The target is an S-protein homolog from spinach, Spinacia oleracea: MVRSRAQVQHHHVLLIAMVFAASTCNGDGDVSGLRTYVTIFNRLGKGVDLTLHCKSGDDDLGEQVVRYNESWYFSFYGNFWGTTLFYCSFKWEDNEVVWFDIYIVGRDATTCGYSCRWYIYPSNPCLVTYNAFTCYPWSAYSSTLSLGPSSM

The starting design is an 89-residue minibinder: MRRKKMKKEMTFELNKETIEEKKKLLEEGINDPDLFKEFLEENGLGEIDDEEILMQAYNHFLHDIILDFIEEHADEFDEEIEKFLKENQ

Computed backbone of the complex, before any changes:
Amino acid sequence: MVRSRAQVQHHHVLLIAMVFAASTCNGDGDVSGLRTYVTIFNRLGKGVDLTLHCKSGDDDLGEQVVRYNESWYFSFYGNFWGTTLFYCSFKWEDNEVVWFDIYIVGRDATTCGYSCRWYIYPSNPCLVTYNAFTCYPWSAYSSTLSLGPSSM
Amino acid sequence: MRRKKMKKEMTFELNKETIEEKKKLLEEGINDPDLFKEFLEENGLGEIDDEEILMQAYNHFLHDIILDFIEEHADEFDEEIEKFLKENQ
């Protein structure tokens, strides 16, 4: 009985709650005490270790080695103004280092919300949501490197 | 270093049949109000009475259960994902 009561109001209340939560975030990144978690899973293949290194503008999260079928995570308070960016290098075996922006507010806040789970395959990083895997292309360069200080 | 022009993102939608069979095993947890109450307390929301915040938390709770299920069965999804990626390369 108690379970069926909760189901009656979901569609309209959920939509309103999502819109309200998006509009109540503030610029200092501390919203209602909920943190955003980014989890990176190694799905490269048995015996293949993933070496990754994630940074933001102010934070260096350090190099990590993640065994196949294991994960590593970090967390932060969200930034309403869309300035939160975490970018990572990825390397395994003898491949050339590849890069991916593992968290971008504009791409991710409306997709995975407060729990962004990334599966790393050799050809692509894939964001896992409850109903889909969305796979993105690797980059040969860090996004911050492409902004080089050159005035030429 | 050489960079091929990659296509934009590609989305593999989870087959409802693939998920639905295993989701039956999880439905008791998804619809259990005691589990949701425990989730709230673990996240510091045990004293919240704001309906909008509670509905957002409920959405996260449901997603976490399903995401944990996908993680437990990652080998099954790996095969489907890798096939999809190869076919769309």

The site is a face of the target's β-sheet with its neighboring loops. A short binder strand pairs with the backbone of target Phe133 and Cys135, while the binder's third helix runs across target Tyr130, Arg117, Arg43 and Tyr121. Below, replaced residues are always the binder's, and their partners are the target's. However plausible they look, all structures and binding effects here are computed, not measured.

## Positions 66 and 77

The first variant changes Ile66 to Tyr and Phe77 to Trp, at helix positions resting on target Tyr130 and Phe133, respectively. By the model, it is about as likely to bind as the starting design, which remains the incumbent. Tyr66 hydrogen-bonds to the Tyr130 backbone and Trp77 stays on Phe133, so the larger rings seem to be accommodated without net benefit.

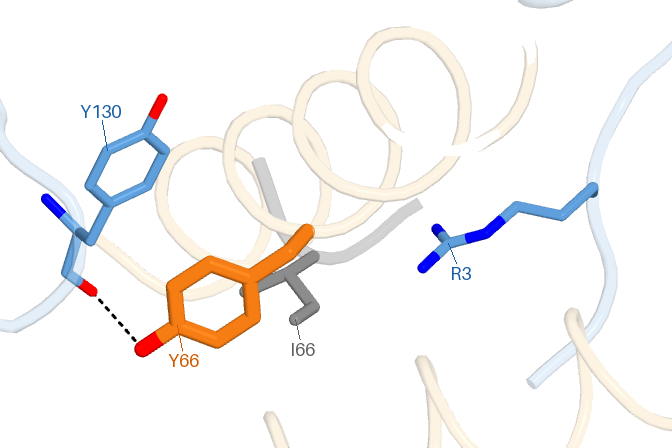
Ile66 to Tyr near target Arg3 and Tyr130, with the old side chain gray, the new one orange and target residues blue. Throughout, dashed lines are the polar contacts of just the one model drawn; the description keeps to bonds found in a majority of the models.

## Positions 13, 56 and 82

Next come Glu13 to Phe, Gln56 to Lys and Glu82 to Thr. Glu13, in the strand, grazes target Asn131 and Ala132; in the helix, Gln56 has no lasting partner and Glu82 lies against Tyr121. The trio is predicted to stabilize the complex greatly and becomes the incumbent. Phe13 covers Ala132, Lys56 reaches Leu34 and Tyr114, and Thr82 largely withdraws from Tyr121. Added nonpolar contact may explain the gain, though no single replacement can be credited.

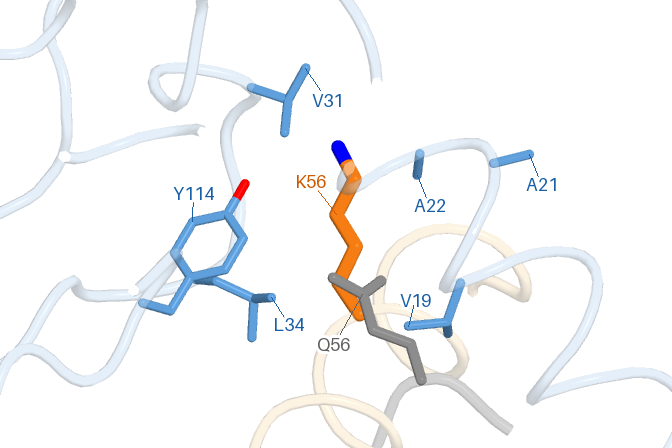
Gln56 to Lys, with target residues including Val19, Leu34 and Tyr114.

## Positions 10 and 66

Met10 to Tyr alters a strand residue paired with the backbone of target Cys135, and Ile66 to Leu alters the contact with Tyr130. This variant is far less likely to bind, by the model, and is dropped. It cannot be placed reliably on the target, so contacts offer no explanation.

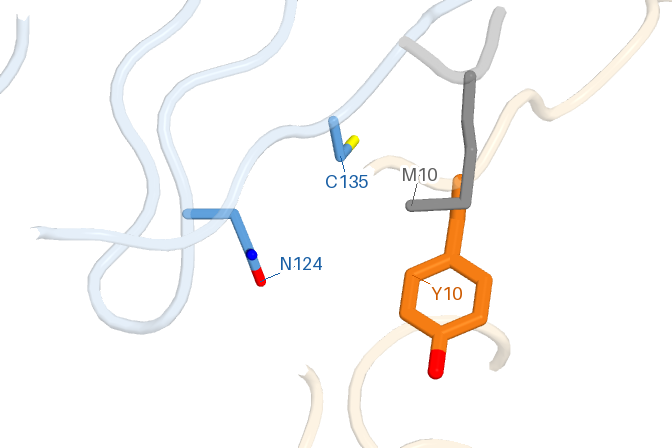
Met10 to Tyr, with target Asn124 and Cys135.

## Positions 19 and 29

The binder's first helix receives Ile19 to Phe and Gly29 to Thr. Ile19 touches target Tyr130 and Asn131, whereas Gly29 has no regular partner. A large destabilization is predicted, and the incumbent stays. Phe19 keeps both partners and Thr29 finds none, but the binder moves and its Lys22 loses hold of Tyr130. The bulkier ring may crowd this loop, although Thr29 could also disturb the helix.

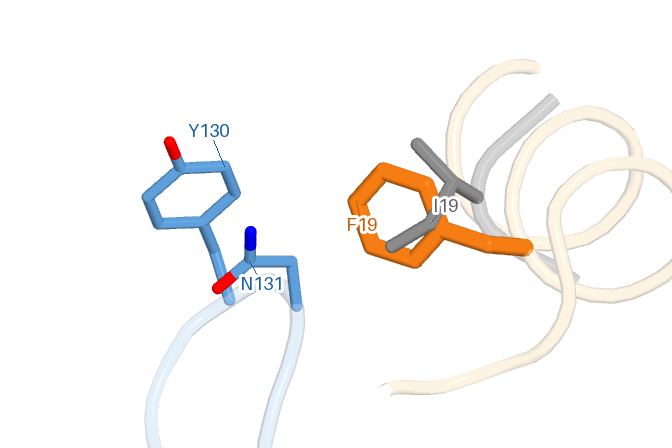
Ile19 to Phe beside target Tyr130 and Asn131.

## Position 66

Ile66 to Thr is tested alone, at the contact with target Tyr130. The model makes binding much less likely, so isoleucine stays. Thr66 still touches the ring, but binder Ile19 slips off it. Threonine keeps the β-branch while introducing a hydroxyl, and the likely cost is a polar group with no evident partner in a nonpolar contact.

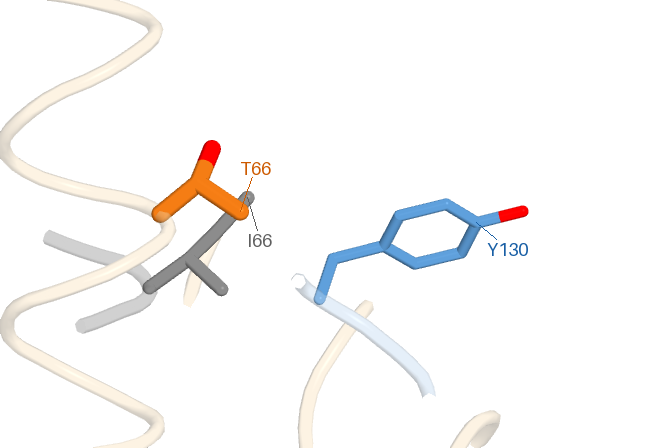
Ile66 to Thr beside target Tyr130.

## Positions 56 and 74

Lys56 to His replaces the side chain on target Leu34 and Tyr114, while Ala74 to Leu enlarges one that only brushes Arg43 and Tyr119. Together they are predicted to destabilize the complex and are not kept. His56 turns to Thr24 and Ser32. Leu74 engages Arg43 and Tyr119, but binder Ile70 loses Tyr119 and Asp78 no longer lies against Arg43, suggesting that leucine displaces its neighbors.

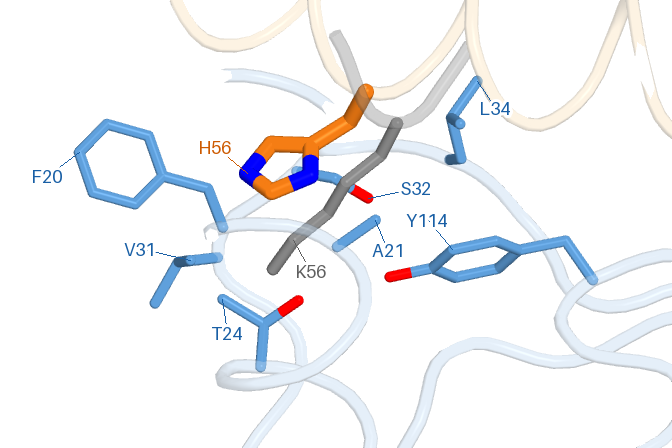
Lys56 to His, with target residues including Thr24, Ser32, Leu34 and Tyr114.

## Positions 9 and 85

This variant combines Glu9 to Leu, in a loop touching target Thr134 and Tyr136, with Leu85 to Gln, where the helix meets Tyr121, Asn124 and Cys135. Its modelled chance of binding falls sharply, and it is set aside. No dependable arrangement emerges. Losing a nonpolar anchor at 85 is a possible cause, but there are no contacts to check this against.

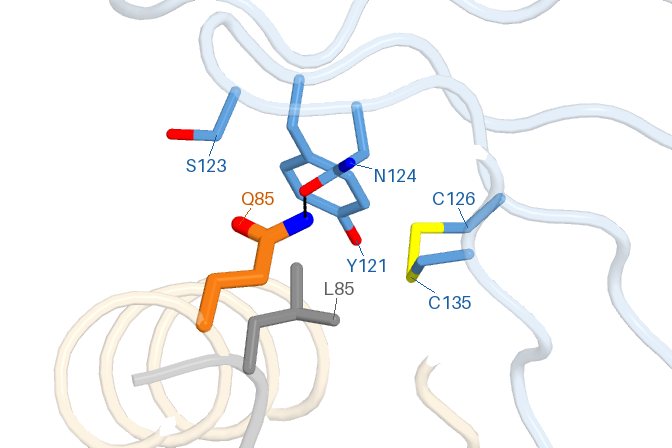
Leu85 to Gln, with target residues including Tyr121, Asn124 and Cys135.

## Positions 12, 59 and 82

The replacements are Phe12 to Leu, Asn59 to Asp and Thr82 to Leu. Phe12 meets target Phe133 through both backbone and ring, while Asn59 and Thr82 skim Val19 and Tyr121, respectively. The set is predicted to destabilize the complex severely, leaving the incumbent in place. Leu12 keeps only the backbone bond, Asp59 has no stable partner, and Leu82 settles on Tyr121. The lost aromatic contact is a reasonable suspect, though it is not isolated.

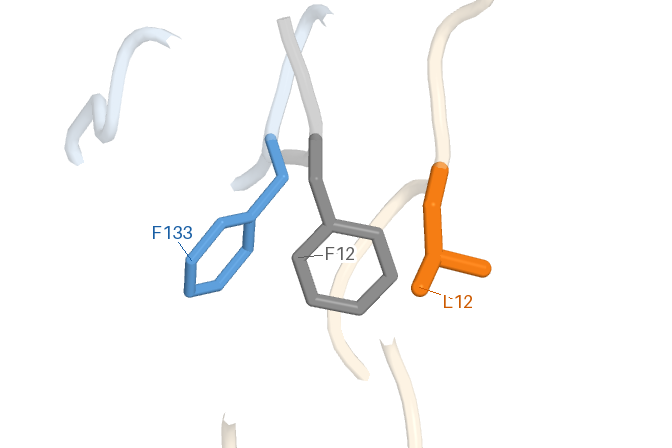
Phe12 to Leu beside target Phe133.

## Positions 14 and 66

Leu14 to Trp is paired with Ile66 to Asp. Leu14, just past the strand, bonds to the backbone of target Asn131 and touches Phe133; Ile66 rests on Tyr130. By the model the pair is less likely to bind, and neither is retained. Trp14 spreads from Val128 to Phe133, adding backbone hydrogen bonds, while Asp66 leaves Tyr130 for a hydrogen bond to Ser115 and a salt bridge with Arg117. These gains may not repay the cost of putting a charge at a nonpolar position.

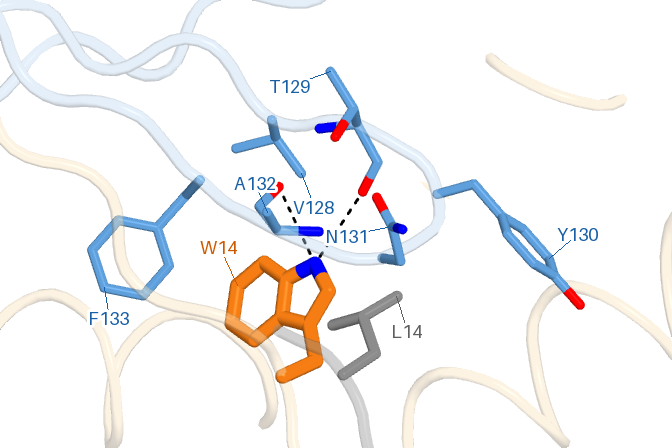
Leu14 to Trp along target Val128 to Phe133.

## Positions 14 and 60

Leu14 to Lys changes the same contact with target Asn131 and Phe133, and His60 to Met changes a helix residue against Tyr114 and Ser115. The prediction is a much less stable complex, so the incumbent stands. The model finds no trustworthy placement. A charge beside Phe133 might be unfavorable, but the cause remains unresolved.

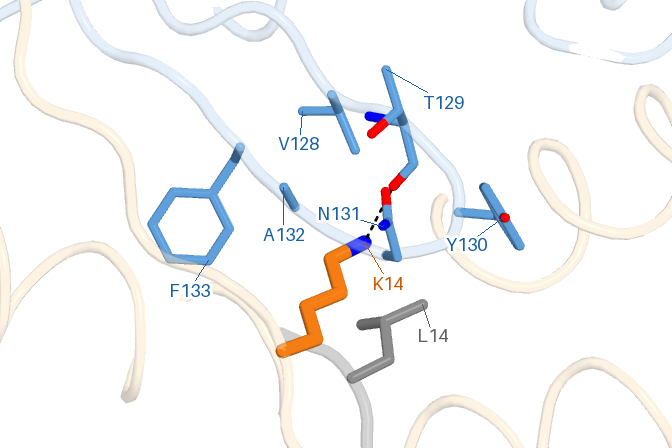
Leu14 to Lys along target Val128 to Phe133.

## Position 74

Ala74 to Tyr is the only replacement, at the helix position in light contact with target Arg43 and Tyr119. Binding becomes far less likely, by the model, and alanine stays. Tyr74 leans on Arg43 and hydrogen-bonds to Tyr68, but binder Asp75 loses its salt bridge to Arg43. As with leucine here, added bulk seems to disturb the surrounding contacts.

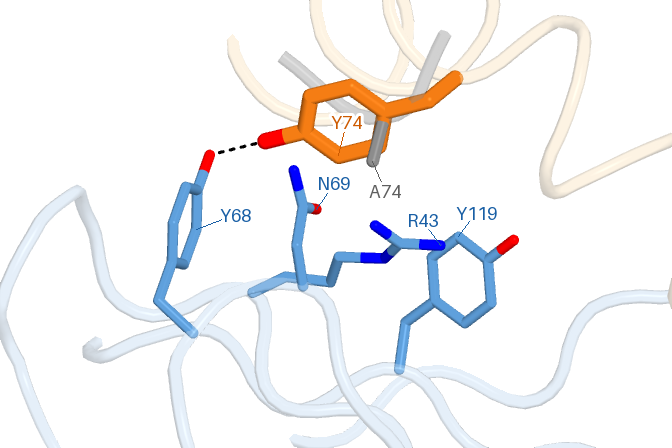
Ala74 to Tyr among target Arg43, Tyr68, Asn69 and Tyr119.

## Positions 6 and 14

Met6 to Leu affects a loop residue with no persistent partner in the incumbent, and Leu14 to Tyr revisits the contact with target Asn131 and Phe133. This variant is predicted to stabilize the complex and becomes the incumbent. Leu6 remains unengaged. Tyr14 keeps the backbone pairing, lies along Tyr130 to Phe133 and hydrogen-bonds to the Thr129 backbone, while binder Lys22 gains a bond to Asn131. A ring with a polar tip plausibly suits this loop, although Tyr14 is not tested alone.

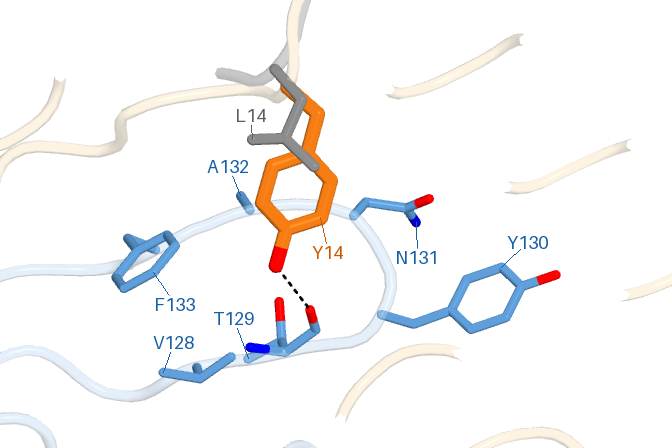
Leu14 to Tyr along target Val128 to Phe133.

## Positions 14, 22 and 66

Tyr14 to Trp, Lys22 to Met and Ile66 to Phe all replace residues touching target Tyr130; Lys22 also hydrogen-bonds to its backbone and to Asn131. The model rates this variant much less likely to bind, and it is discarded. Trp14 keeps the Thr129 bond but leaves Tyr130, Met22 only grazes that residue, and Phe66 moves to Val128. Binder Leu26 and His63 lose Tyr130 too, so the collective release of this ring probably matters.

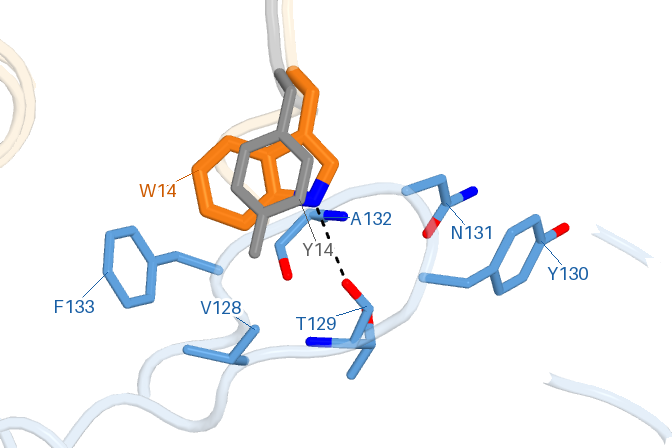
Tyr14 to Trp along target Val128 to Phe133.

## Position 66

Ile66 to Val alone shortens the side chain on target Tyr130. The complex is predicted to be more stable, and valine is carried forward. Val66 keeps the contact as the binder resettles, and no new contact explains the gain. Valine has threonine's shape without the hydroxyl, so a compact, nonpolar group may simply fit best.

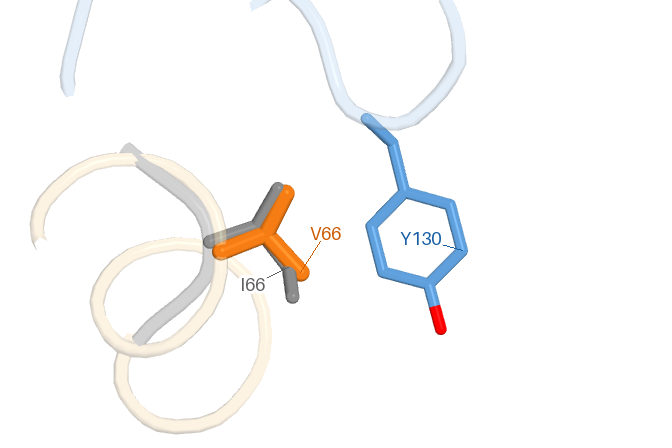
Ile66 to Val beside target Tyr130.

## Positions 10, 54 and 59

This variant carries Met10 to Thr, Leu54 to Trp and Asn59 to Phe. Met10 pairs with target Cys135, Leu54 has no consistent partner, and Asn59 now rests on Val19. It is less likely to bind, by the model, and is not adopted. Thr10 preserves the pairing, Trp54 stays unengaged and Phe59 switches to Phe20, none of which clearly explains the decline.

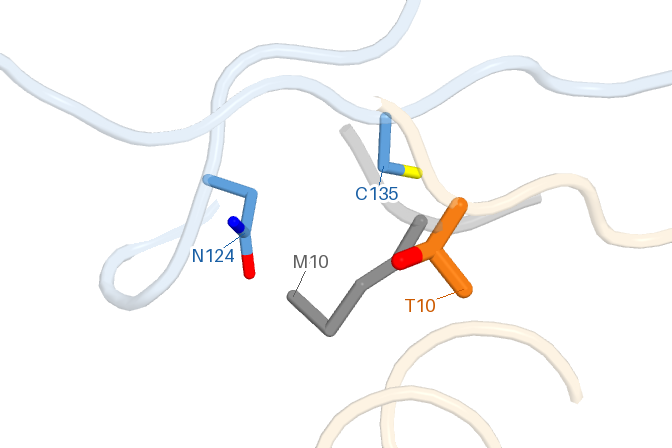
Met10 to Thr, with target Asn124 and Cys135.

## What the target favors

The best design overall carries Leu6, Phe13, Tyr14, Lys56, Val66 and Thr82, and is far more likely to bind than the start, by the model: MRRKKLKKEMTFFYNKETIEEKKKLLEEGINDPDLFKEFLEENGLGEIDDEEILMKAYNHFLHDIVLDFIEEHADEFDEEITKFLKENQ

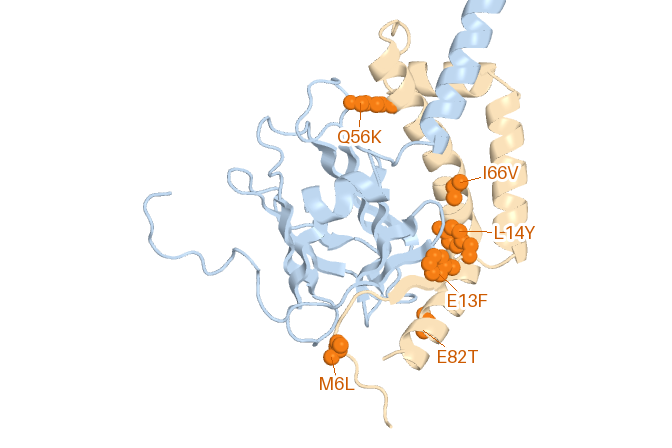
The final complex, with the target pale blue, the binder pale orange and side chains that differ from the start as orange spheres.

The predictions favor a binder strand paired with target Phe133 and Cys135, with aromatic side chains at 12 and 13 and tyrosine at 14. Around the target's Tyr130 loop, they favor a hydrogen-bond donor such as Lys22 and a small nonpolar residue at 66.

Along the helix, the favored design uses Lys56 to reach target Leu34 and Tyr114 and form a salt bridge with Asp30. Nonpolar Leu67, Ile70, Phe77, Ile81 and Leu85 cover the sheet. Acidic Asp64, Asp68 and Glu71 meet target Arg117, while Asp75 and Asp78 meet Arg43; these modelled salt bridges are not tested by replacement.

The clearest things to avoid, by the model, are threonine at 66 and a bulky ring at 74. Evidence from combined replacements also argues against a charge at 14 or 66, a polar residue at 85, losing the ring at 12, and adding one at 19.